# Tuning an antibody against a GIY-YIG domain-containing protein

The target, a GIY-YIG domain-containing protein: MYYVYVLKNIRDDFYIGYTKNVERRLAEHQNQEDKSYKIVYYEVYAFEKDARNRERRFKYYGSAWRALKKRFTA

The starting antibody Fv: VH: EVQLVESGGGLVQPGGSLRLSCAASGYNFLLRAINWVRQAPGKGLEWVGRIFPVLGIPQYSGKFKGRFTISADTSKNTAYLQMNSLRAEDTAVYYCARLKVLELPDPPVWGQGTLVTVSS VL: DIQMTQSPSSLSASVGDRVTITCRSSQSVIDDKGNNYLEWYQQKPGKAPKLLIYKASSLESGVPSRFSGSGSGTDFTLTISSLQPEDFATYYCFQTEDDPFTFGQGTKVEIK

Folding the sequences together gives this model.
Amino acid sequence: MYYVYVLKNIRDDFYIGYTKNVERRLAEHQNQEDKSYKIVYYEVYAFEKDARNRERRFKYYGSAWRALKKRFTA
Amino acid sequence: EVQLVESGGGLVQPGGSLRLSCAASGYNFLLRAINWVRQAPGKGLEWVGRIFPVLGIPQYSGKFKGRFTISADTSKNTAYLQMNSLRAEDTAVYYCARLKVLELPDPPVWGQGTLVTVSS
Amino acid sequence: DIQMTQSPSSLSASVGDRVTITCRSSQSVIDDKGNNYLEWYQQKPGKAPKLLIYKASSLESGVPSRFSGSGSGTDFTLTISSLQPEDFATYYCFQTEDDPFTFGQGTKVEIK
């Protein structure tokens, strides 16, 4: 299982990432960057290629990210 | 203090079902995965799977996929192992564990284990 | 799946002996940052496993310094520098680099 995930901290900064292990990766972000990071979105893929392609689309193609980001506005 | 306590083991007939519980206390249940590990009598340790409660999606060793279901109830700080279509080879002590994460200083925590016996 | 193979399956040794147990993985257990996701556990009859070594060579807090781990990638060793009576147990290597997580088959250490 391969995960594309989105984190949000208390200041509304977003992070988009890819991992095979979400527990480990979240601990890295919280320990090394900001302990207020929480997972606000994730997608699961059976194949690594599909997960990496999806992560790339979020990071480099603003329309895909803007569409998803609308789900988290409060 | 961090504790994990398994319950729900017992004697069950082949083809039967059993649900194990892993009650967690002393830490933020949402932020750490619960792993299920089993050990057949006289045999080695075998990872069954895990659930990361904040995601609610389990991962399994392929050997158990389709027969075993891992879930969590975050309101009760409890993880579950639902075992269906049980076979004699599923006889084991079942542990739940919060395993070591290298990025965190806290130690691993294991429950005491609960025995499941599948026998006619 | 990553297969973990321990050697030997069992051994007998005297108090004070140096004991070595090896573990080989079928694939590298190094992540993209160079960390070895390899652990050593001790288990006594009727008890849950106890972590001794993580990250291949880091000693867990409260574990006696006679235990040490070494190796990288696919080949790993647990060493007990001077075997004590309380070290009678079964020892497991365990990888967490990739799913499914897998244990070695175990090494039973008996005191003569």

Binder residues are labelled HC (heavy chain) or LC (light chain), and unlabelled residues belong to the target. Numbering runs sequentially along each chain.

The site centres on a helix carrying E23, R24 and E28, with K20 in the preceding loop. Beside these charges, V22, L26, I39 and Y42 form a hydrophobic patch. Initially, CDR-H2 covers that patch, CDR-H1 and CDR-H3 meet the helix, and the light chain engages K20, R24 and E28.

All structures and binding effects here are computed rather than measured, so they may be mistaken. Each mutant is built from, and compared with, the best design so far, called the working design.

## The heavy-chain loops

Q: Does HC F52L confer improved recognition of the target?

A: No, predicted recognition is about the same. In CDR-H2, phenylalanine rests against V22, E23 and L26. The smaller leucine keeps V22 and E23 and gives up L26 at no evident cost. The working design stays as it is.

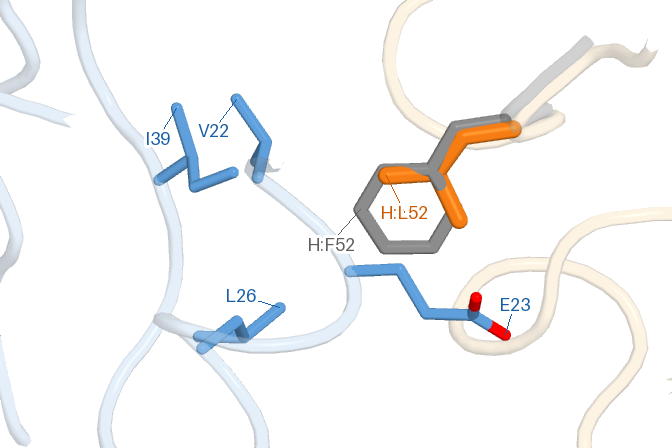
HC F52L beside V22, E23, L26 and I39, with the old side chain gray, the new one orange and target residues blue. Each close-up shows one of several predicted models, with close polar atoms joined by dashes; the text counts only contacts that most of the models share.

Q: Do HC L55Y and LC D98Y leave the target bound more firmly?

A: No, less firmly in the prediction, so both are dropped. HC L55 nestles among V22, I39 and Y42, while LC D98 forms a salt bridge with K20. Tyrosines add bulk and remove that acid, but the mutant cannot be placed reliably on the target, so its contacts are unknown.

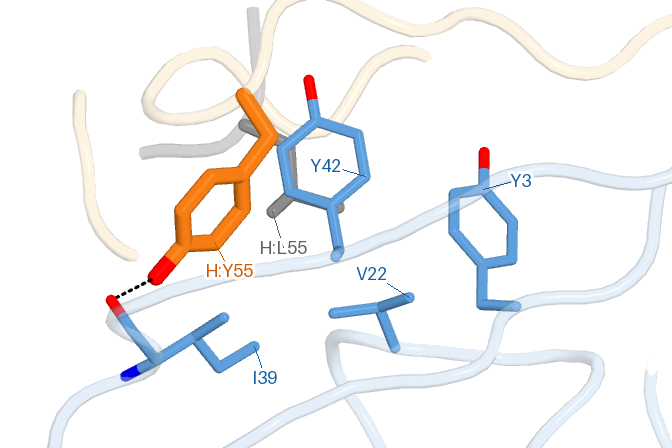
HC L55Y with Y3, V22, I39 and Y42.

Q: How would HC L31G and HC A33V change the interaction?

A: The prediction is that they would hardly change it, and neither is kept. In CDR-H1, HC L31 only grazes E23 and Q30, leaving glycine little to lose. Valine preserves alanine's backbone hydrogen bond to E23 and also leans against that residue.

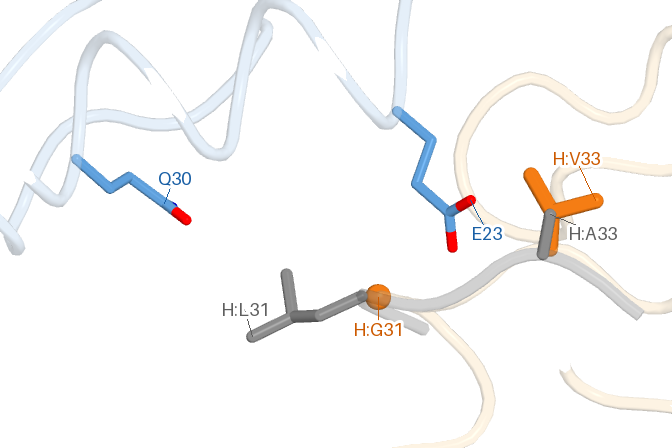
HC A33V and HC L31G near E23 and Q30.

Q: Were the binder to carry HC E103D, how would it fare?

A: It is predicted to fare better, and it becomes the working design. The CDR-H3 glutamate touches A27 and E28 and makes a backbone hydrogen bond to N31, but holds its negative charge near that of E28. The shorter aspartate has no lasting contact, so relief from repulsion probably outweighs what is lost.

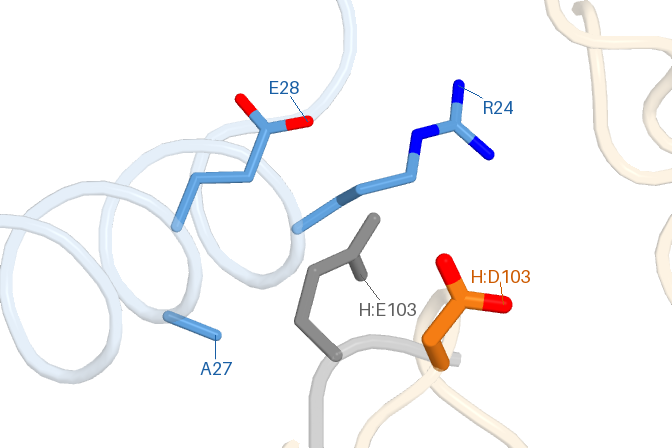
HC E103D with R24, A27 and E28.

Q: Does the mutant with HC F52V and HC I57V bind more tightly?

A: No, predicted binding is weaker, and the pair is discarded. HC F52 lies against V22 and E23, and HC I57 against Y42, whereas both valines merely brush the target. Shortening both side chains probably leaves the hydrophobic patch poorly covered.

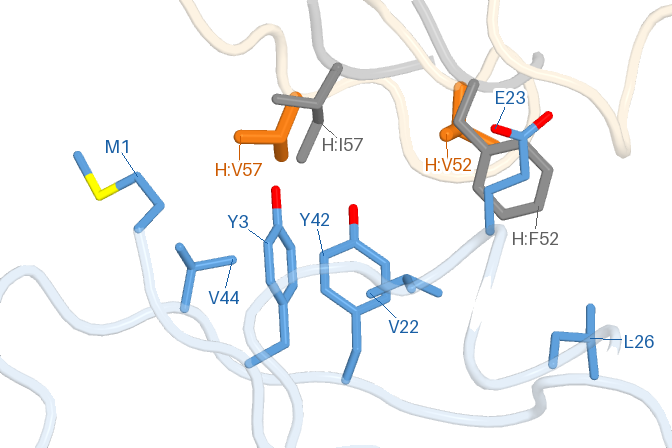
HC I57V and HC F52V with Y3, V22, E23, Y42 and nearby target residues.

## CDR-L3 and the target's basic residues

Q: Could HC R50K and LC T96D cost the binder some of its grip?

A: No, the modelled grip tightens, and both replacements carry forward. HC position 50 only skims the target with either side chain. LC position 96 keeps its backbone hydrogen bond to R24 and now puts a negative charge near that arginine. This may help, although no new salt bridge appears and neither replacement is tested alone.

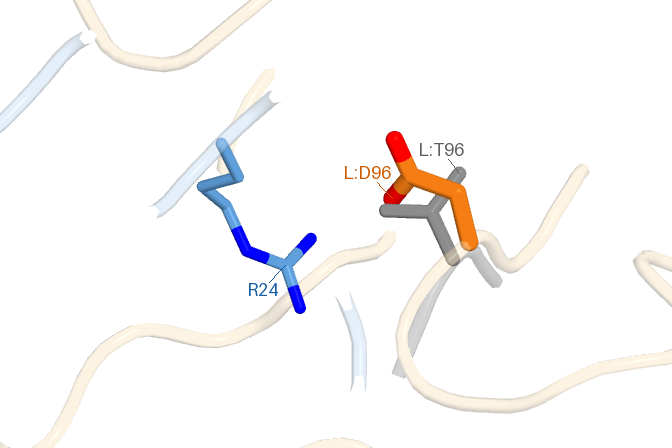
LC T96D beside R24.

Q: Does LC E97W improve recognition of the target?

A: No, predicted recognition worsens, so glutamate stays. Tryptophan lies along K20 and R24 but cannot reproduce the salt bridge to K20. HC L102 also loses its helix contacts, and HC D103 approaches the like-charged E28. Charge pairing seems to suit this spot better than bulk.

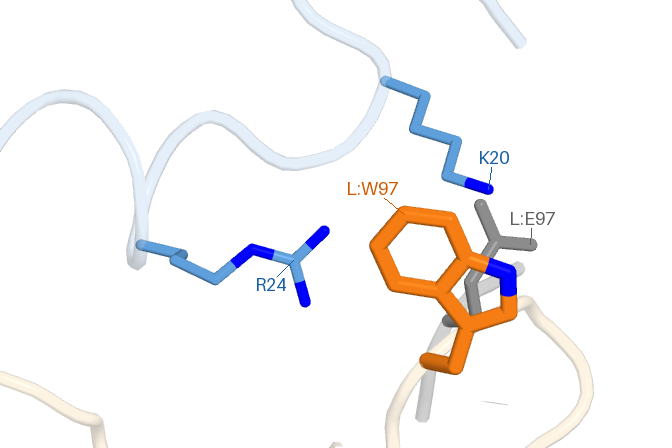
LC E97W with K20 and R24.

## CDR-H3 and the helix face

Q: Is the target held more firmly with HC L55P and HC L102I?

A: No, about as firmly in the prediction, and neither is adopted. Proline trades leucine's contacts with Y3, V22 and I39 for Y41, still touching Y42 but losing the backbone hydrogen bond. HC I102 lets go of R24, A27 and E28. New contacts from HC F52 to I39 and Y42 may compensate.

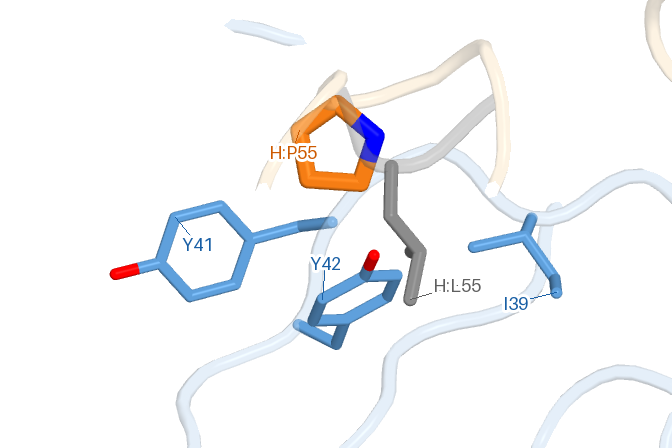
HC L55P near I39, Y41 and Y42, with the old binder laid onto the new pose.

Q: What would HC A33H and HC L102N do to the interaction?

A: They are predicted to weaken it greatly, and both are dropped. Histidine keeps the backbone hydrogen bond to E23 and adds packing and further hydrogen bonding there. Asparagine loses leucine's hold on the helix, while HC D103 moves near E28. That repulsion may contribute, but the two replacements' effects cannot be separated.

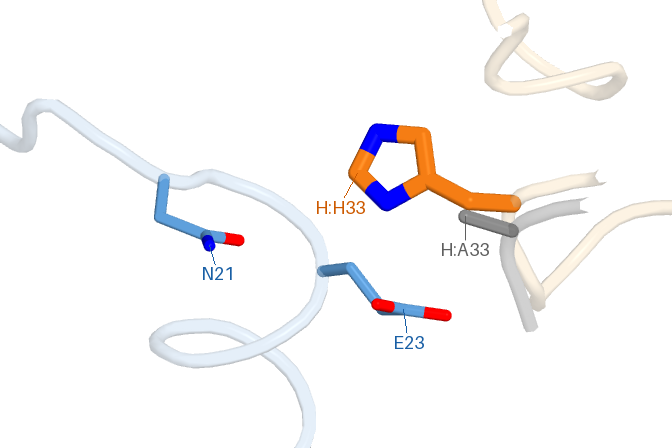
HC A33H with N21 and E23.

Q: How would a binder carrying HC L104R and LC D96Y fare against the target?

A: Far worse than the working design, by prediction, so neither stays. Arginine exchanges leucine's contact with N31 for one with A27 and a hydrogen bond to Q30. Tyrosine retains the backbone hydrogen bond to R24 but removes the acid. Together they make the binder less negative, which may suit this arginine-bearing helix poorly.

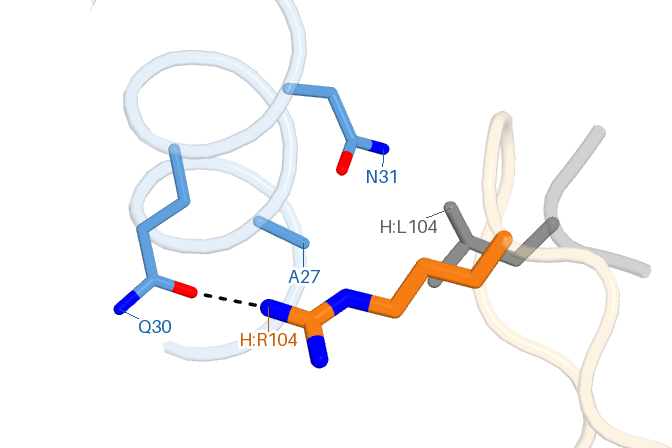
HC L104R with A27, Q30 and N31.

## The hydrophobic patch and its surroundings

Q: Does the mutant with HC L31V and HC F52W bind more tightly?

A: No, computed binding is much weaker, and it is set aside. Valine, like leucine before it, scarcely reaches the target. Tryptophan adds L26 and I39 to phenylalanine's contacts, but HC L55 loses I39 and HC L102 loses A27 and E28. The larger ring may be disturbing the fit of other residues.

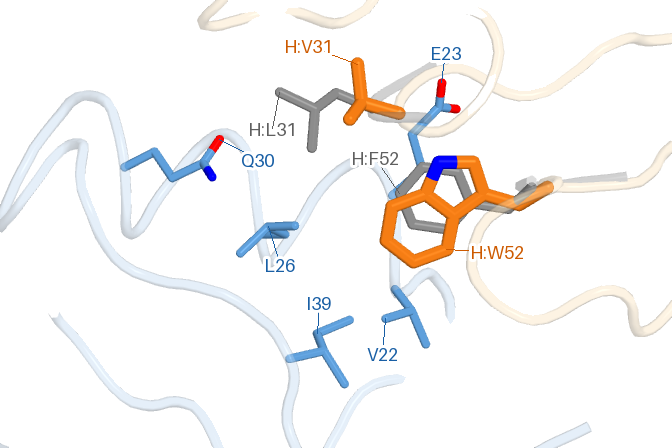
HC F52W and HC L31V with V22, E23, L26, Q30 and I39.

Q: Could HC L31E and HC I57F loosen the binder's grip?

A: No, the predicted grip tightens, and both join the working design. Where leucine made only glancing contact, glutamate rests on L26, hydrogen-bonds to Q30 and forms a salt bridge with K38. Phenylalanine spreads across M1, Y3 and V44, whereas isoleucine met Y42. LC D96 also gains a salt bridge to R24. Either replacement, or both, could explain the gain.

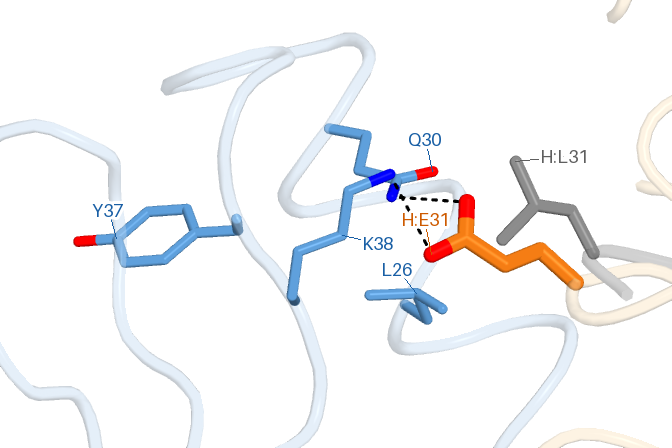
HC L31E with L26, Q30, Y37 and K38.

Q: Does HC L102G give better recognition of the target?

A: No, predicted recognition is essentially unaffected, and leucine remains. Glycine abandons R24, A27 and E28, and LC D96 loses its salt bridge. However, HC V101 picks up R24, HC L104 picks up A27 and LC D32 pairs with R25, apparently making up the difference.

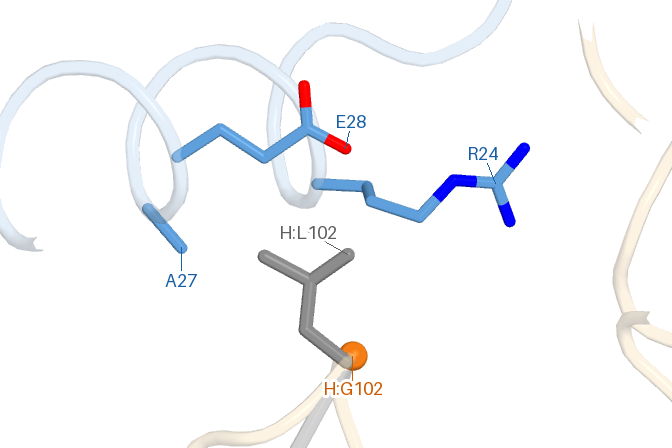
HC L102G with R24, A27 and E28.

Q: Does HC F52L, tried on the current working design, leave the target bound more firmly?

A: Yes, more firmly in the prediction, and it is kept. Both side chains sit against V22 and E23, so the contacts do not explain the gain. The same replacement is neutral in the starting design, suggesting that its value depends on the surrounding residues.

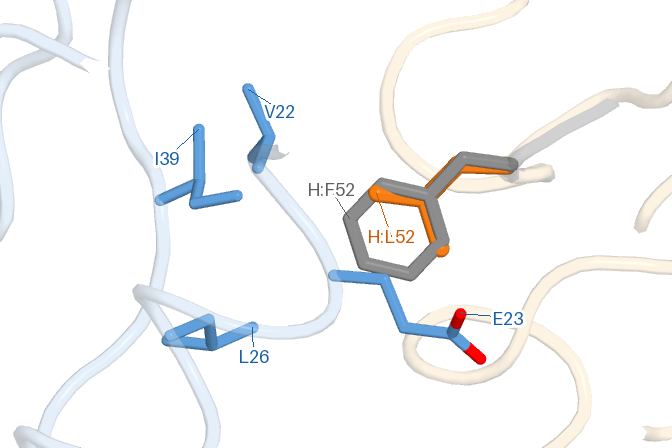
HC F52L with V22, E23, L26 and I39.

Q: How would HC L52Y and LC F101R alter the interaction?

A: They are expected to weaken it sharply, and neither is retained. Tyrosine keeps V22 and E23 and also reaches I39. In CDR-L3, a phenylalanine that just brushes N21 becomes a positive charge close to R24. Repulsion there and added bulk in CDR-H2 are both plausible causes.

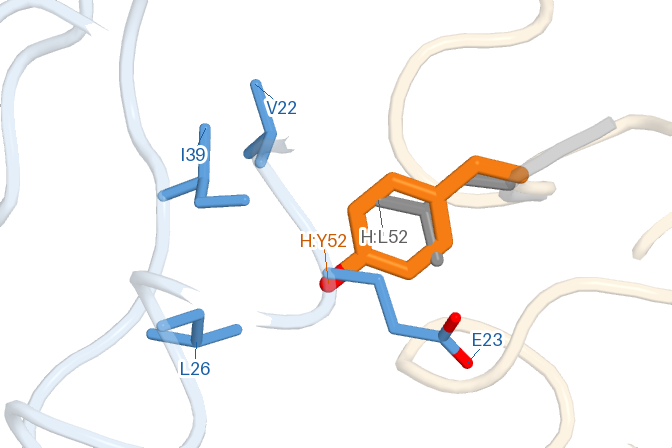
HC L52Y with V22, E23, L26 and I39.

## CDR-H1 and neighbouring loops

Q: Were the binder to carry HC E31Y and HC L104G, how would it compare?

A: It is predicted to do worse, so the working design stands. Tyrosine still touches L26 but forfeits the hydrogen bond to Q30 and the salt bridge to K38. HC position 104 has only faint contact before or after. The lost polar interactions are the likelier cause, though glycine could also loosen CDR-H3.

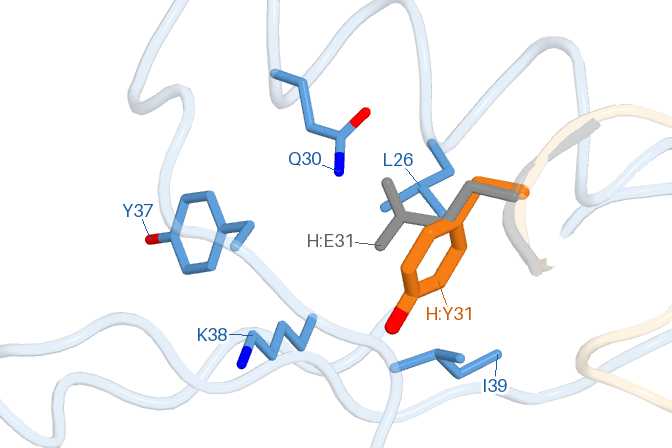
HC E31Y with L26, Q30, Y37, K38 and I39.

Q: Does the HC K50H mutant bind more tightly than the working design?

A: No, modelled binding is weaker, and lysine stays. At the start of CDR-H2, lysine only grazes N21, and histidine has no persistent contact. So small a difference does not explain the result.

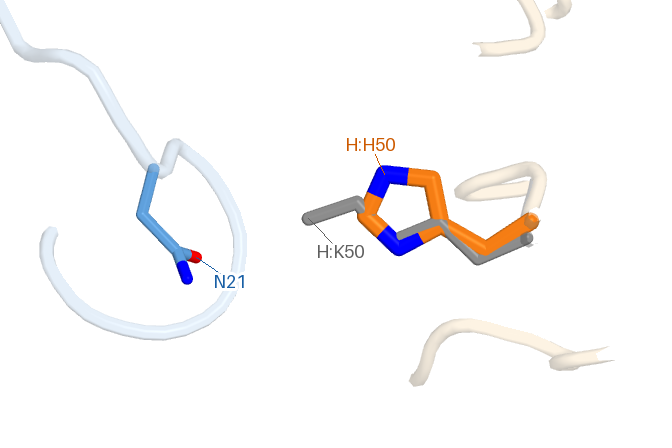
HC K50H near N21.

Q: Could HC R32L cost the binder some of its hold?

A: Yes, the predicted hold loosens greatly, so arginine is retained. Its salt bridge to E23 gives way to a glancing touch from leucine, probably leaving that acid without a charged partner. HC L102 also leaves the helix, and HC D103 presses against the like-charged E28.

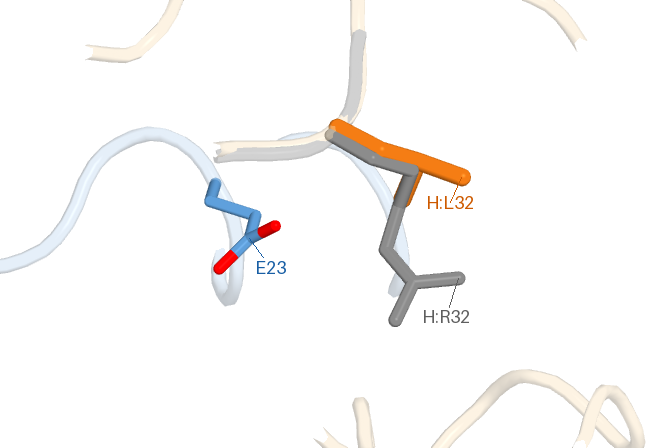
HC R32L beside E23.

## The whole interface

The best design overall: VH: EVQLVESGGGLVQPGGSLRLSCAASGYNFLERAINWVRQAPGKGLEWVGKILPVLGFPQYSGKFKGRFTISADTSKNTAYLQMNSLRAEDTAVYYCARLKVLDLPDPPVWGQGTLVTVSS VL: DIQMTQSPSSLSASVGDRVTITCRSSQSVIDDKGNNYLEWYQQKPGKAPKLLIYKASSLESGVPSRFSGSGSGTDFTLTISSLQPEDFATYYCFQDEDDPFTFGQGTKVEIK

It carries HC L31E, HC R50K, HC F52L, HC I57F, HC E103D and LC T96D. It is predicted to bind far better than the starting design, with a confidently modelled interface.

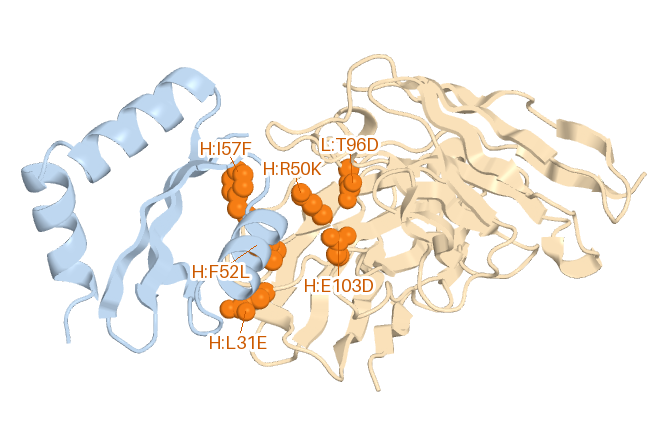
The final complex, with the target pale blue, the binder pale orange and side chains that differ from the start as orange spheres.

The predictions favor matching this target's charges. The clearest case is HC R32 opposite E23, which also takes a backbone hydrogen bond from HC A33. Acids suit LC positions 96 to 98, facing R24 and K20, and HC position 31, facing Q30 and K38. Near E28, the shorter aspartate is preferred to glutamate at HC position 103.

On the hydrophobic patch, they favor leucine at HC positions 52 and 55, with phenylalanine at HC position 57 covering Y3, Y42 and V44, though only the choice at HC position 52 is tested alone. Lysine is preferred to histidine at HC position 50 despite little contact, while HC L102 looks dispensable despite lying against the helix.

The predictions argue against giving up the salt bridges to E23, K20 or K38. With less certainty, because these replacements come in pairs, they also argue against tryptophan or tyrosine at HC position 52, histidine at HC position 33 and a positive charge beside R24.